The target is a DUF3841 domain-containing protein from Eubacteriales, or possibly a single domain of it.

Target sequence: MRLWTIQDKAAYDDLCEKGVLHCDAALAGWLKDDLFRKSYDWLVGEMKGRVGEPPQGVEYPVWAWYLLLGKNVKPDLRRVEFRNYVGEHYVIEAEIPDEKILLSDEEYWHLVLNDSYFSDAPEDDDEAEELADKWFAGLPAQEQEQVKRESWKKVFDKACCPWTFVQATFWELRKEQIVSVRKFYGKAKPIEL

The site includes a helical stretch around W30 and F36, another around H110, acidic residues from E123 to D133, and the tail ending in I191, E192 and L193. Our first incumbent, the design to beat, is a helical minibinder of 63 residues.

Starting binder: RKKVKRALAMFLTFKRDYRHNFEEFADADDAEFRRALLRFYAPAFRERLSPEEFRELVRIILQ

Modelled complex:
């Protein structure tokens, strides 16, 4: 699959120096948040079962874009979704073998990040959604956790998701897999209150 | 409904991430912060939602 990952200067320099890029868990900002950490740890468990064990010393995957607005294209850095970068960054285009990649829907991934249950209710049936939420809320806490985690697996199923913004995870990026690199300087400013 | 629920989850993730990444937002008034983030990300939400769904999202965020 053709993918695009946006990496900071330190990550890009590591890739150039060592010939391989891995996620550095010690530097990952999202590991400092217990809610985010729960969700990323769940995804790691799914990756192990779906694409295999990580290389030795690798705990968390690399993240990339597969589909943007339903198209396999590079990020448009003018869009607001890509205006939160500060300083020297690199858009890395890579070809990664399909069997090493786990795809997920970005919109449903945000539900996982917020510890939310995914009902089976149709998109256009508000009554069914409300009943499903009440049913879930009525479960004992231990059953809620099991049911919720099972529901999260829909994030990987394009039949269950919009599949408009699709992200990819894989254990490592090798320099030989790079198709193109574009440097940019992120000029994000803190939003004005 | 489900679309608005997913959009709200995305907004809450952006808000949480912003508080972690920018020191000046650690102590920001929550209502003021929600309004500023919504103004910034509105184009992305308008693209993903119908006008009615976007109005519902705004109502929930600003309540």
């Amino acid at each position: 699959m053709r993918l695009w990952t946006i990496q900071d200067k330190a990550a890009y320099d590591d890739l150039c120096e060592k010939g391989v890029l891995h996620c550095d868990a010690a530097l990952a900002g999202w590991l400092k948040d217990d809610l985010f950490r729960k969700s990323y740890d769940w995804l790691v468990g799914e990756m192990k079962g779906r694409v295999g064990e990580p290389p030795q010393g690798v705990e968390y995957p690399v993240w990339a874009w597969y589909l943007l607005l339903g198209k396999n294209v590079k990020p448009d850095l003018r869009r607001v979704e890509f205006r939160n970068y500060v300083g020297e960054h690199y858009v890395i285009e890579a070809e990664i073998p399909d069997e090493k990649i786990l795809l997920s829907d970005e919109e449903y991934w945000h539900l996982v990040l917020n510890d939310s249950y995914f009902s089976d209710a149709p998109e256009d049936d508000d009554e069914a959604e409300e009943l499903a939420d009440k049913w879930f809320a009525g479960l004992p806490a231990q059953e809620q956790e099991q049911v919720k985690r099972e529901s999260w697996k829909k994030v990987f199923d394009k039949a269950c998701c919009p599949w408009t913004f699709v992200q990819a995870t894989f254990w490592e990026l090798r320099k030989e897999q790079i198709v193109s690199v574009r440097k940019f300087y992120g000029k994000a400013k803190p939003i004005e209150l | 409904r489900k679309k608005v629920k997913r959009a709200l989850a995305m907004f809450l993730t952006f808000k949480r991430d912003y508080r972690h990444n920018f020191e000046e937002f650690a102590d920001a008034d929550d209502a003021e912060f929600r309004r500023a983030l919504l103004r910034f990300y509105a184009p992305a939400f308008r693209e993903r939602l119908s006008p009615e769904e976007f109005r519902e999202l705004v109502r929930i965020i600003l309540q």

Every structure and outcome here comes from computation, with no laboratory measurement behind it.

With D17F, the binder is predicted to hold the target more firmly. The aspartate in its first helix only grazes the target's F36, whereas phenylalanine lies against G29 and W30. The binder's F14, H20 and N21 also gain contacts. Covering a nonpolar patch with a ring likely explains the gain, and this mutant becomes the incumbent.

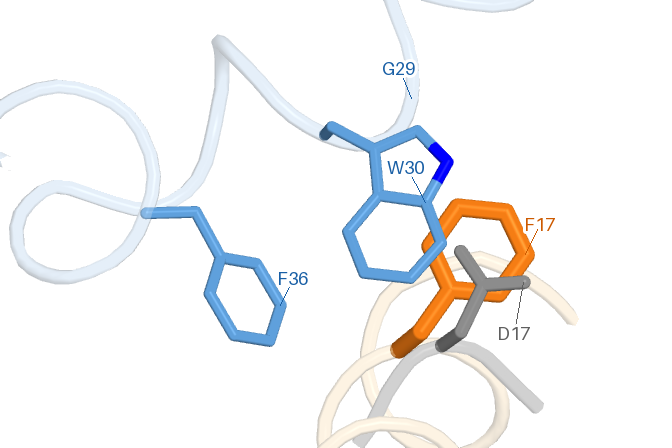
D17F beside the target's G29, W30 and F36, with the old side chain gray, the new one orange and target residues blue. Throughout, dashed lines are the polar contacts of just the one model drawn; the discussion ignores those that don't recur across predictions.

The computed verdict on F33V+A44H is unchanged binding. In the binder's second helix, the smaller valine nearly loses touch with the target's L193, while histidine adds a hydrogen bond to the target's E81. The effects may cancel, or both may be small. We keep the incumbent, as we do after any tie.

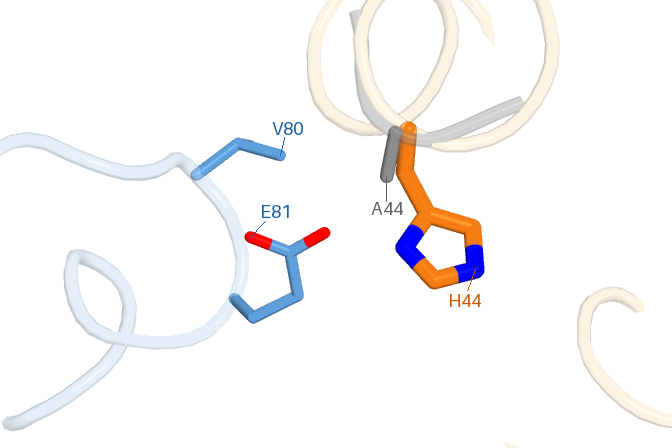
A44H with the target's V80 and E81.

Per the model, R6K+N21H probably leaves recognition of the target intact. Lysine preserves the salt bridges to the target's E107 and E123 but leaves L111. Histidine stays against the target's G29 without asparagine's hydrogen bonds to G29 and K32, which therefore look dispensable.

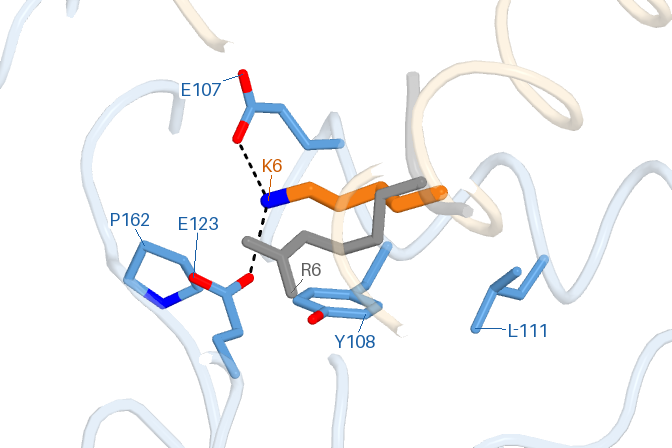
R6K among the target's E107, Y108, L111 and E123.

With H20K, the binder is expected to hold the target just as firmly. A hydrogen bond to the target's D33 becomes a salt bridge, and the backbone bond to K32 remains. A new charge pair need not pay, perhaps because water competes for both partners.

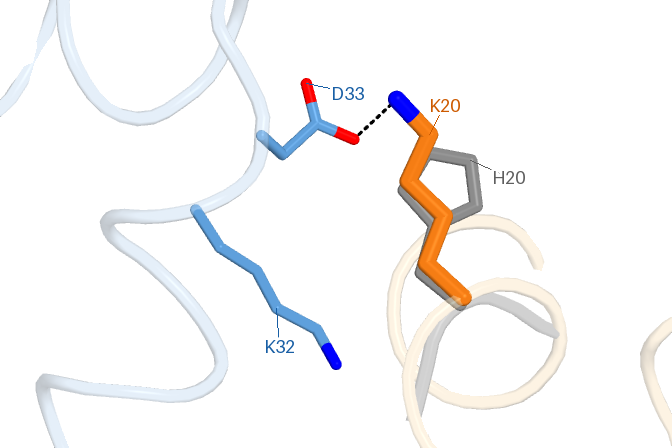
H20K with the target's K32 and D33.

The modelled verdict on K5R+Y18T is unchanged binding. Arginine retains the salt bridges to the target's E129 and D133 and reaches the backbone of Y117. Threonine gives up tyrosine's hydrogen bond to the target's N84 and most of its contact with I191, with no evident net cost.

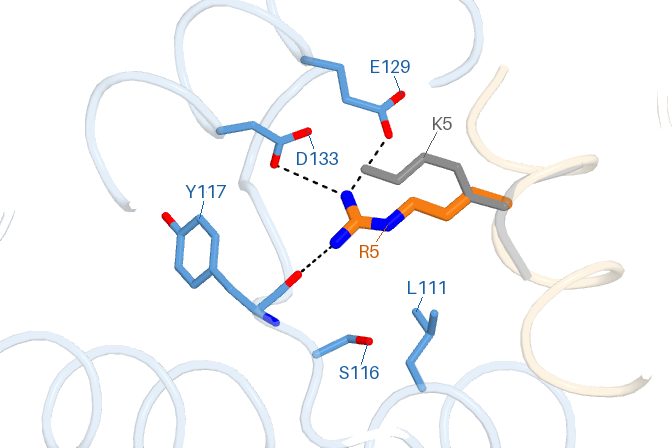
K5R near the target's Y117, E129 and D133.

Per the model, R1E+K3D probably preserves recognition of the target. The replacements put negative charges beside the target's D126 and E123, and the binder's K2 loses its hydrogen bonds to the target's S119. We might expect repulsion to hurt, but this end of the binder may be mobile enough to accommodate it.

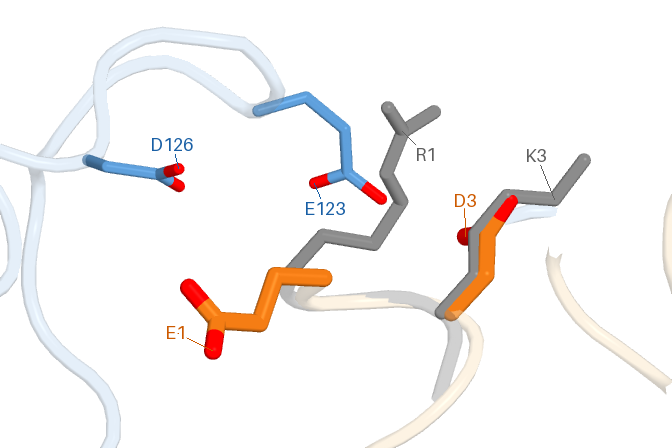
R1E+K3D with the target's E123 and D126.

With A28V, the predicted hold on the target stays the same. Alanine in this binder loop already touches the target's L193, and the larger valine simply continues that contact.

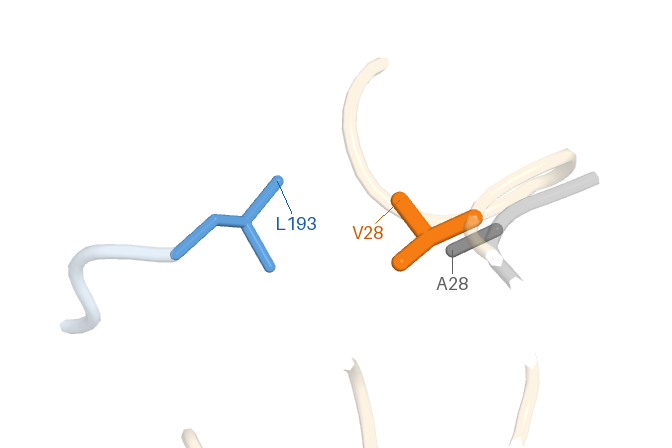
A28V next to the target's L193.

The computed verdict on K3H is no change in binding. Lysine rests against the target's E123, and histidine hydrogen-bonds to it. Having accepted aspartate too, this binder position seems undemanding.

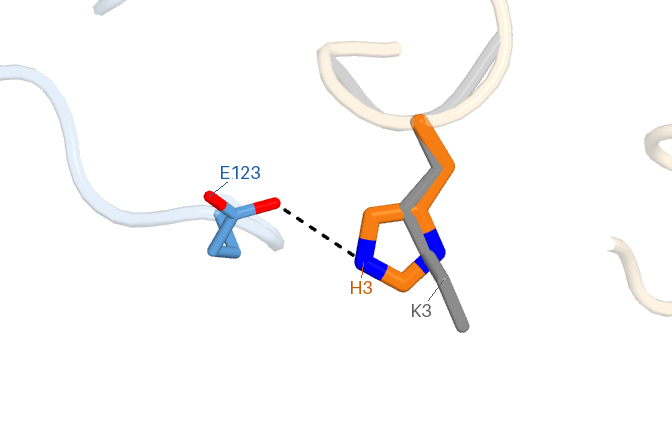
K3H next to the target's E123.

Per the model, K5N+A44H probably leaves recognition as it is. The short, neutral asparagine forfeits the salt bridges to the target's E129 and D133, while histidine again hydrogen-bonds to E81. Unless that bond compensates, the bridges contribute little.

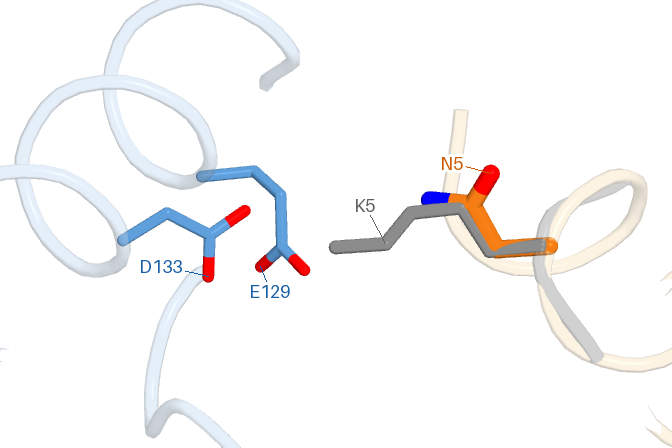
K5N with the target's E129 and D133.

With F14M+E47D, the binder is predicted to hold on equally well. Methionine only brushes the target's H110, where phenylalanine makes solid contact. Aspartate loses touch with the target's L69, but keeps both the salt bridge to R79 and the like-charged neighbor E81, so the electrostatics look similar.

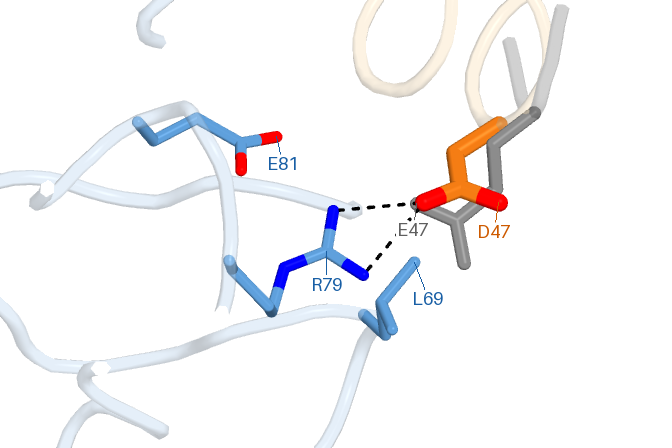
E47D near the target's L69, R79 and E81.

The modelled verdict on F17W+H20R is unchanged binding. Tryptophan still lies against the target's W30 but no longer G29. Arginine forms a salt bridge with the target's D33 and an extra hydrogen bond to the backbone of K32. Together, the bigger ring and the added charge bring no net benefit.

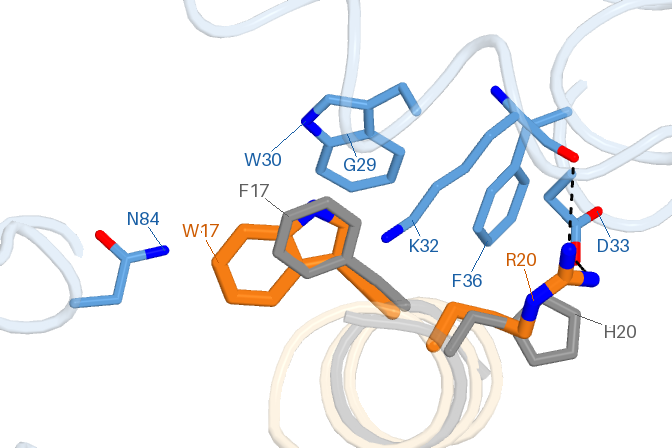
F17W+H20R around the target's G29, W30, K32 and D33.

Per the model, L37K probably impairs recognition of the target severely. Leucine in the second helix sits against the target's I191, while lysine finds no lasting partner. Farther away, the binder's R16 and H20 lose contacts with the target's L35 and K32. A charge here may disturb the binder's own packing as well as this hydrophobic contact. The mutant is discarded.

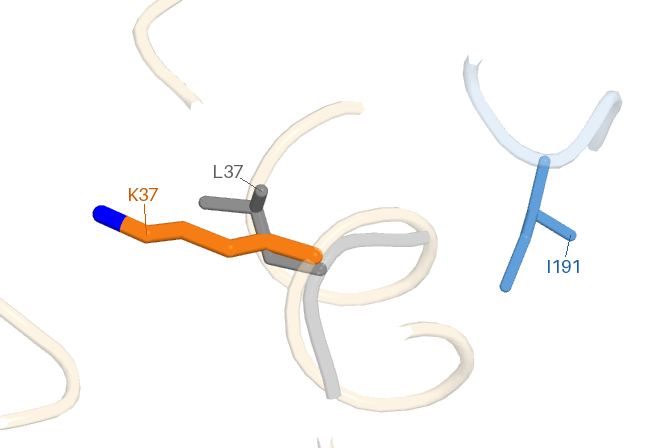
L37K with the target's I191.

With F25Y+F40K, the binder is expected to hold the target as firmly as before. Tyrosine stays against the target's I191 and L193 and adds a hydrogen bond to the I191 backbone. Lysine keeps phenylalanine's contacts with the target's V80 and I191, and hydrogen-bonds to the backbones of R83 and P190. Unlike at binder position 37, its charged tip finds partners, which may be why it is tolerated.

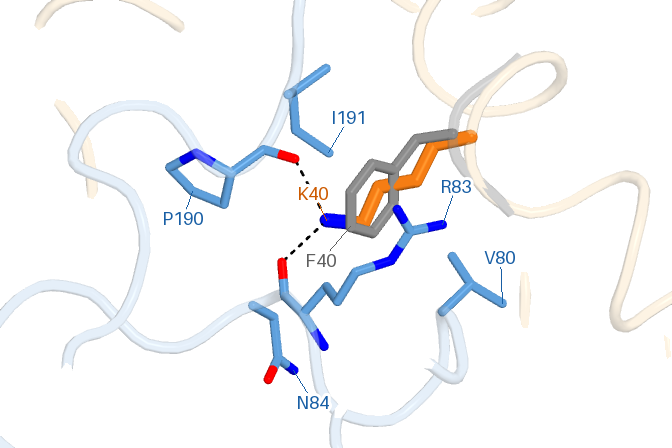
F40K among the target's V80, R83, N84, P190 and I191.

The computed verdict on M10I+H20R is improved binding. Isoleucine sits against the target's H110, as methionine does, and arginine turns the hydrogen bond with D33 into a salt bridge. That bridge has appeared before without a net gain, so the contacts do not fully explain this result, and neither replacement can take sole credit. Both enter the new incumbent.

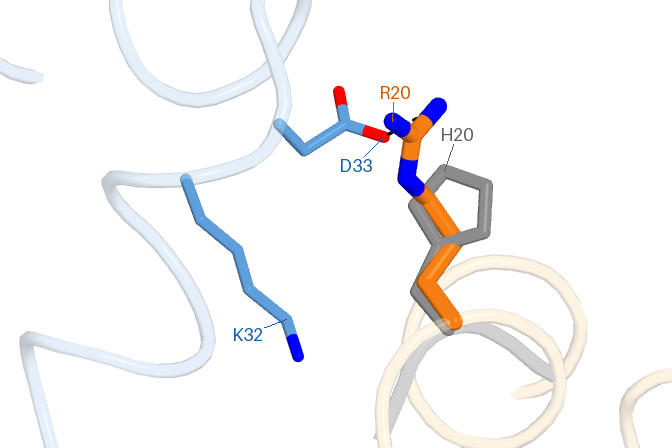
H20R with the target's K32 and D33.

Per the model, K5H+R20Y probably weakens recognition of the target. Histidine loses the salt bridges to the target's E129 and D133. Tyrosine leans on the target's K32 and D33, but without the backbone hydrogen bond or the salt bridge. Since the earlier K5N mutant sheds the same bridges harmlessly, suspicion falls on R20Y, though this pair cannot prove it. The incumbent stays.

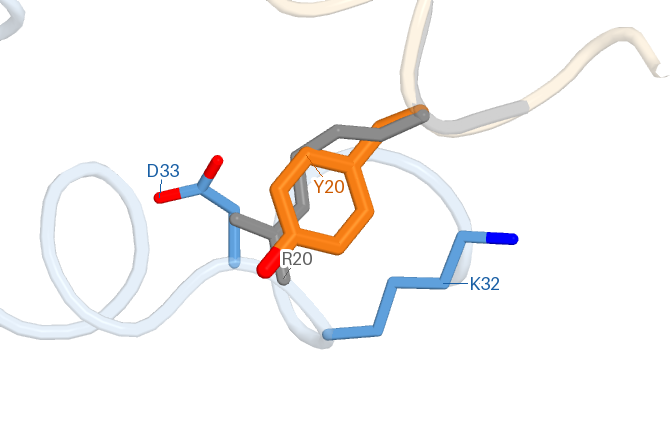
R20Y with the target's K32 and D33.

With R1G+I61V, the modelled hold on the target is just as firm. Glycine abandons arginine's salt bridge to the target's D133 and most contact with D126 and E129, again suggesting a forgiving binder tip. Position 61, in the third helix, makes no persistent target contact with either side chain.

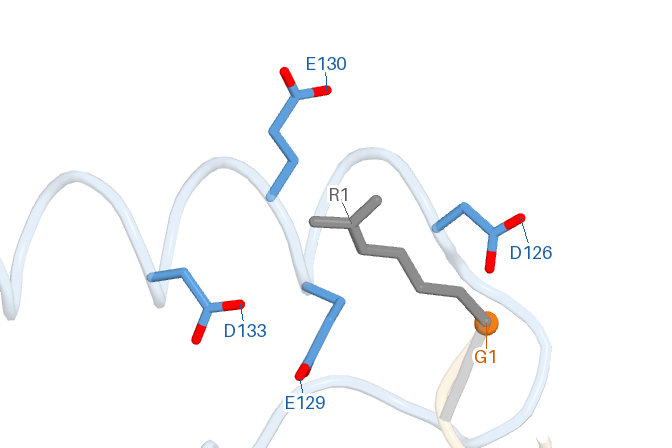
R1G near the target's D126, E129 and D133.

The predicted verdict on F17N is reduced binding. Asparagine leaves the target's G29 and W30 and merely skims F36, much like the original aspartate. The binder's T13 and F14 also come away from the target's W30. Because asparagine is neutral, the benefit of phenylalanine seems to lie in the ring's contacts, beyond removing a charge. We keep phenylalanine.

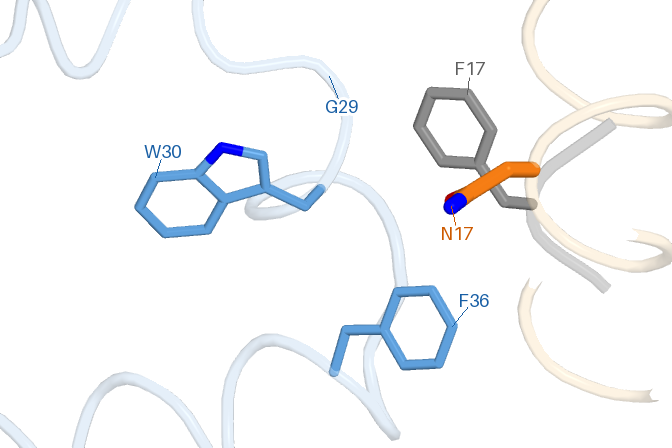
F17N with the target's G29, W30 and F36.

Per the model, F14I+Y18N probably leaves recognition of the target intact. Isoleucine loses phenylalanine's contacts with the target's W30 and H110, and asparagine hardly reaches N84 and I191. The binder's Y41 and E47 pick up the target's V80 and L69, which may compensate, but neither lost ring appears essential.

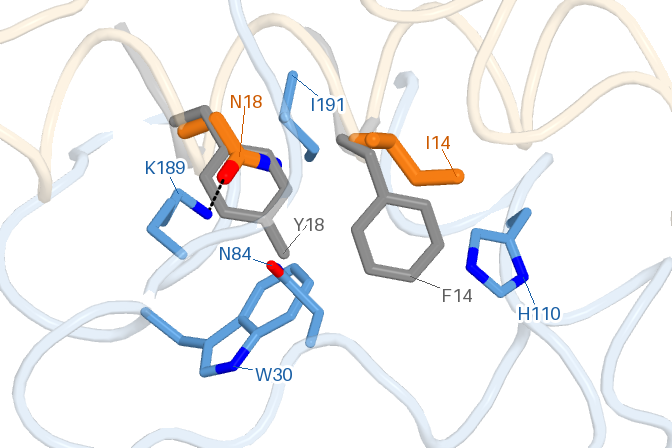
F14I+Y18N near the target's W30, N84, H110 and I191.

The best design overall is thus the incumbent carrying M10I+D17F+H20R, predicted to bind far better than the start, with a confidently modelled interface.

Final binder: RKKVKRALAIFLTFKRFYRRNFEEFADADDAEFRRALLRFYAPAFRERLSPEEFRELVRIILQ

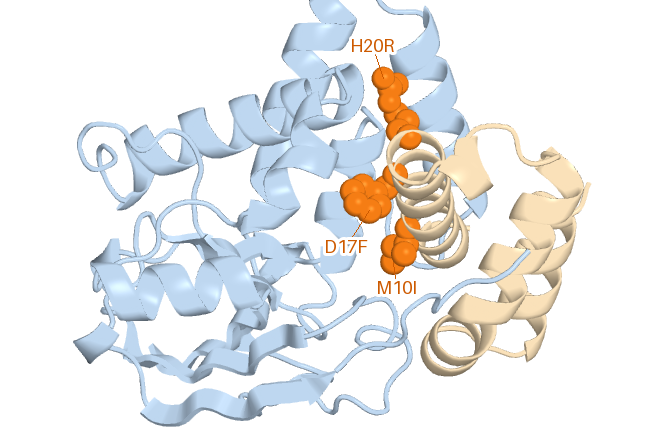
The final complex, with the target pale blue, the binder pale orange and the side chains that differ from the start as orange spheres.

So what does this target want? The predictions most clearly favor an aromatic ring at binder position 17, over the target's G29 and W30, and a hydrophobic leucine at 37, against the target's I191. They also favor isoleucine at 10, on the target's H110, together with arginine at 20, paired with the target's D33.

The binder's K2, A9, T13, R16 and R48 line the interface too, but are never varied, so their importance is untested. Position 6 accepts either lysine or arginine toward the target's E107 and E123. Binder positions 1, 3, 14 and 18 look permissive, and 40 can take a lysine that bonds to the target's backbone.

The predictions argue against a small polar residue at binder position 17, against combining histidine at 5 with tyrosine at 20, and above all against lysine at 37. Extra hydrogen bonds and salt bridges seldom help here by themselves, so cover the target's nonpolar patches first.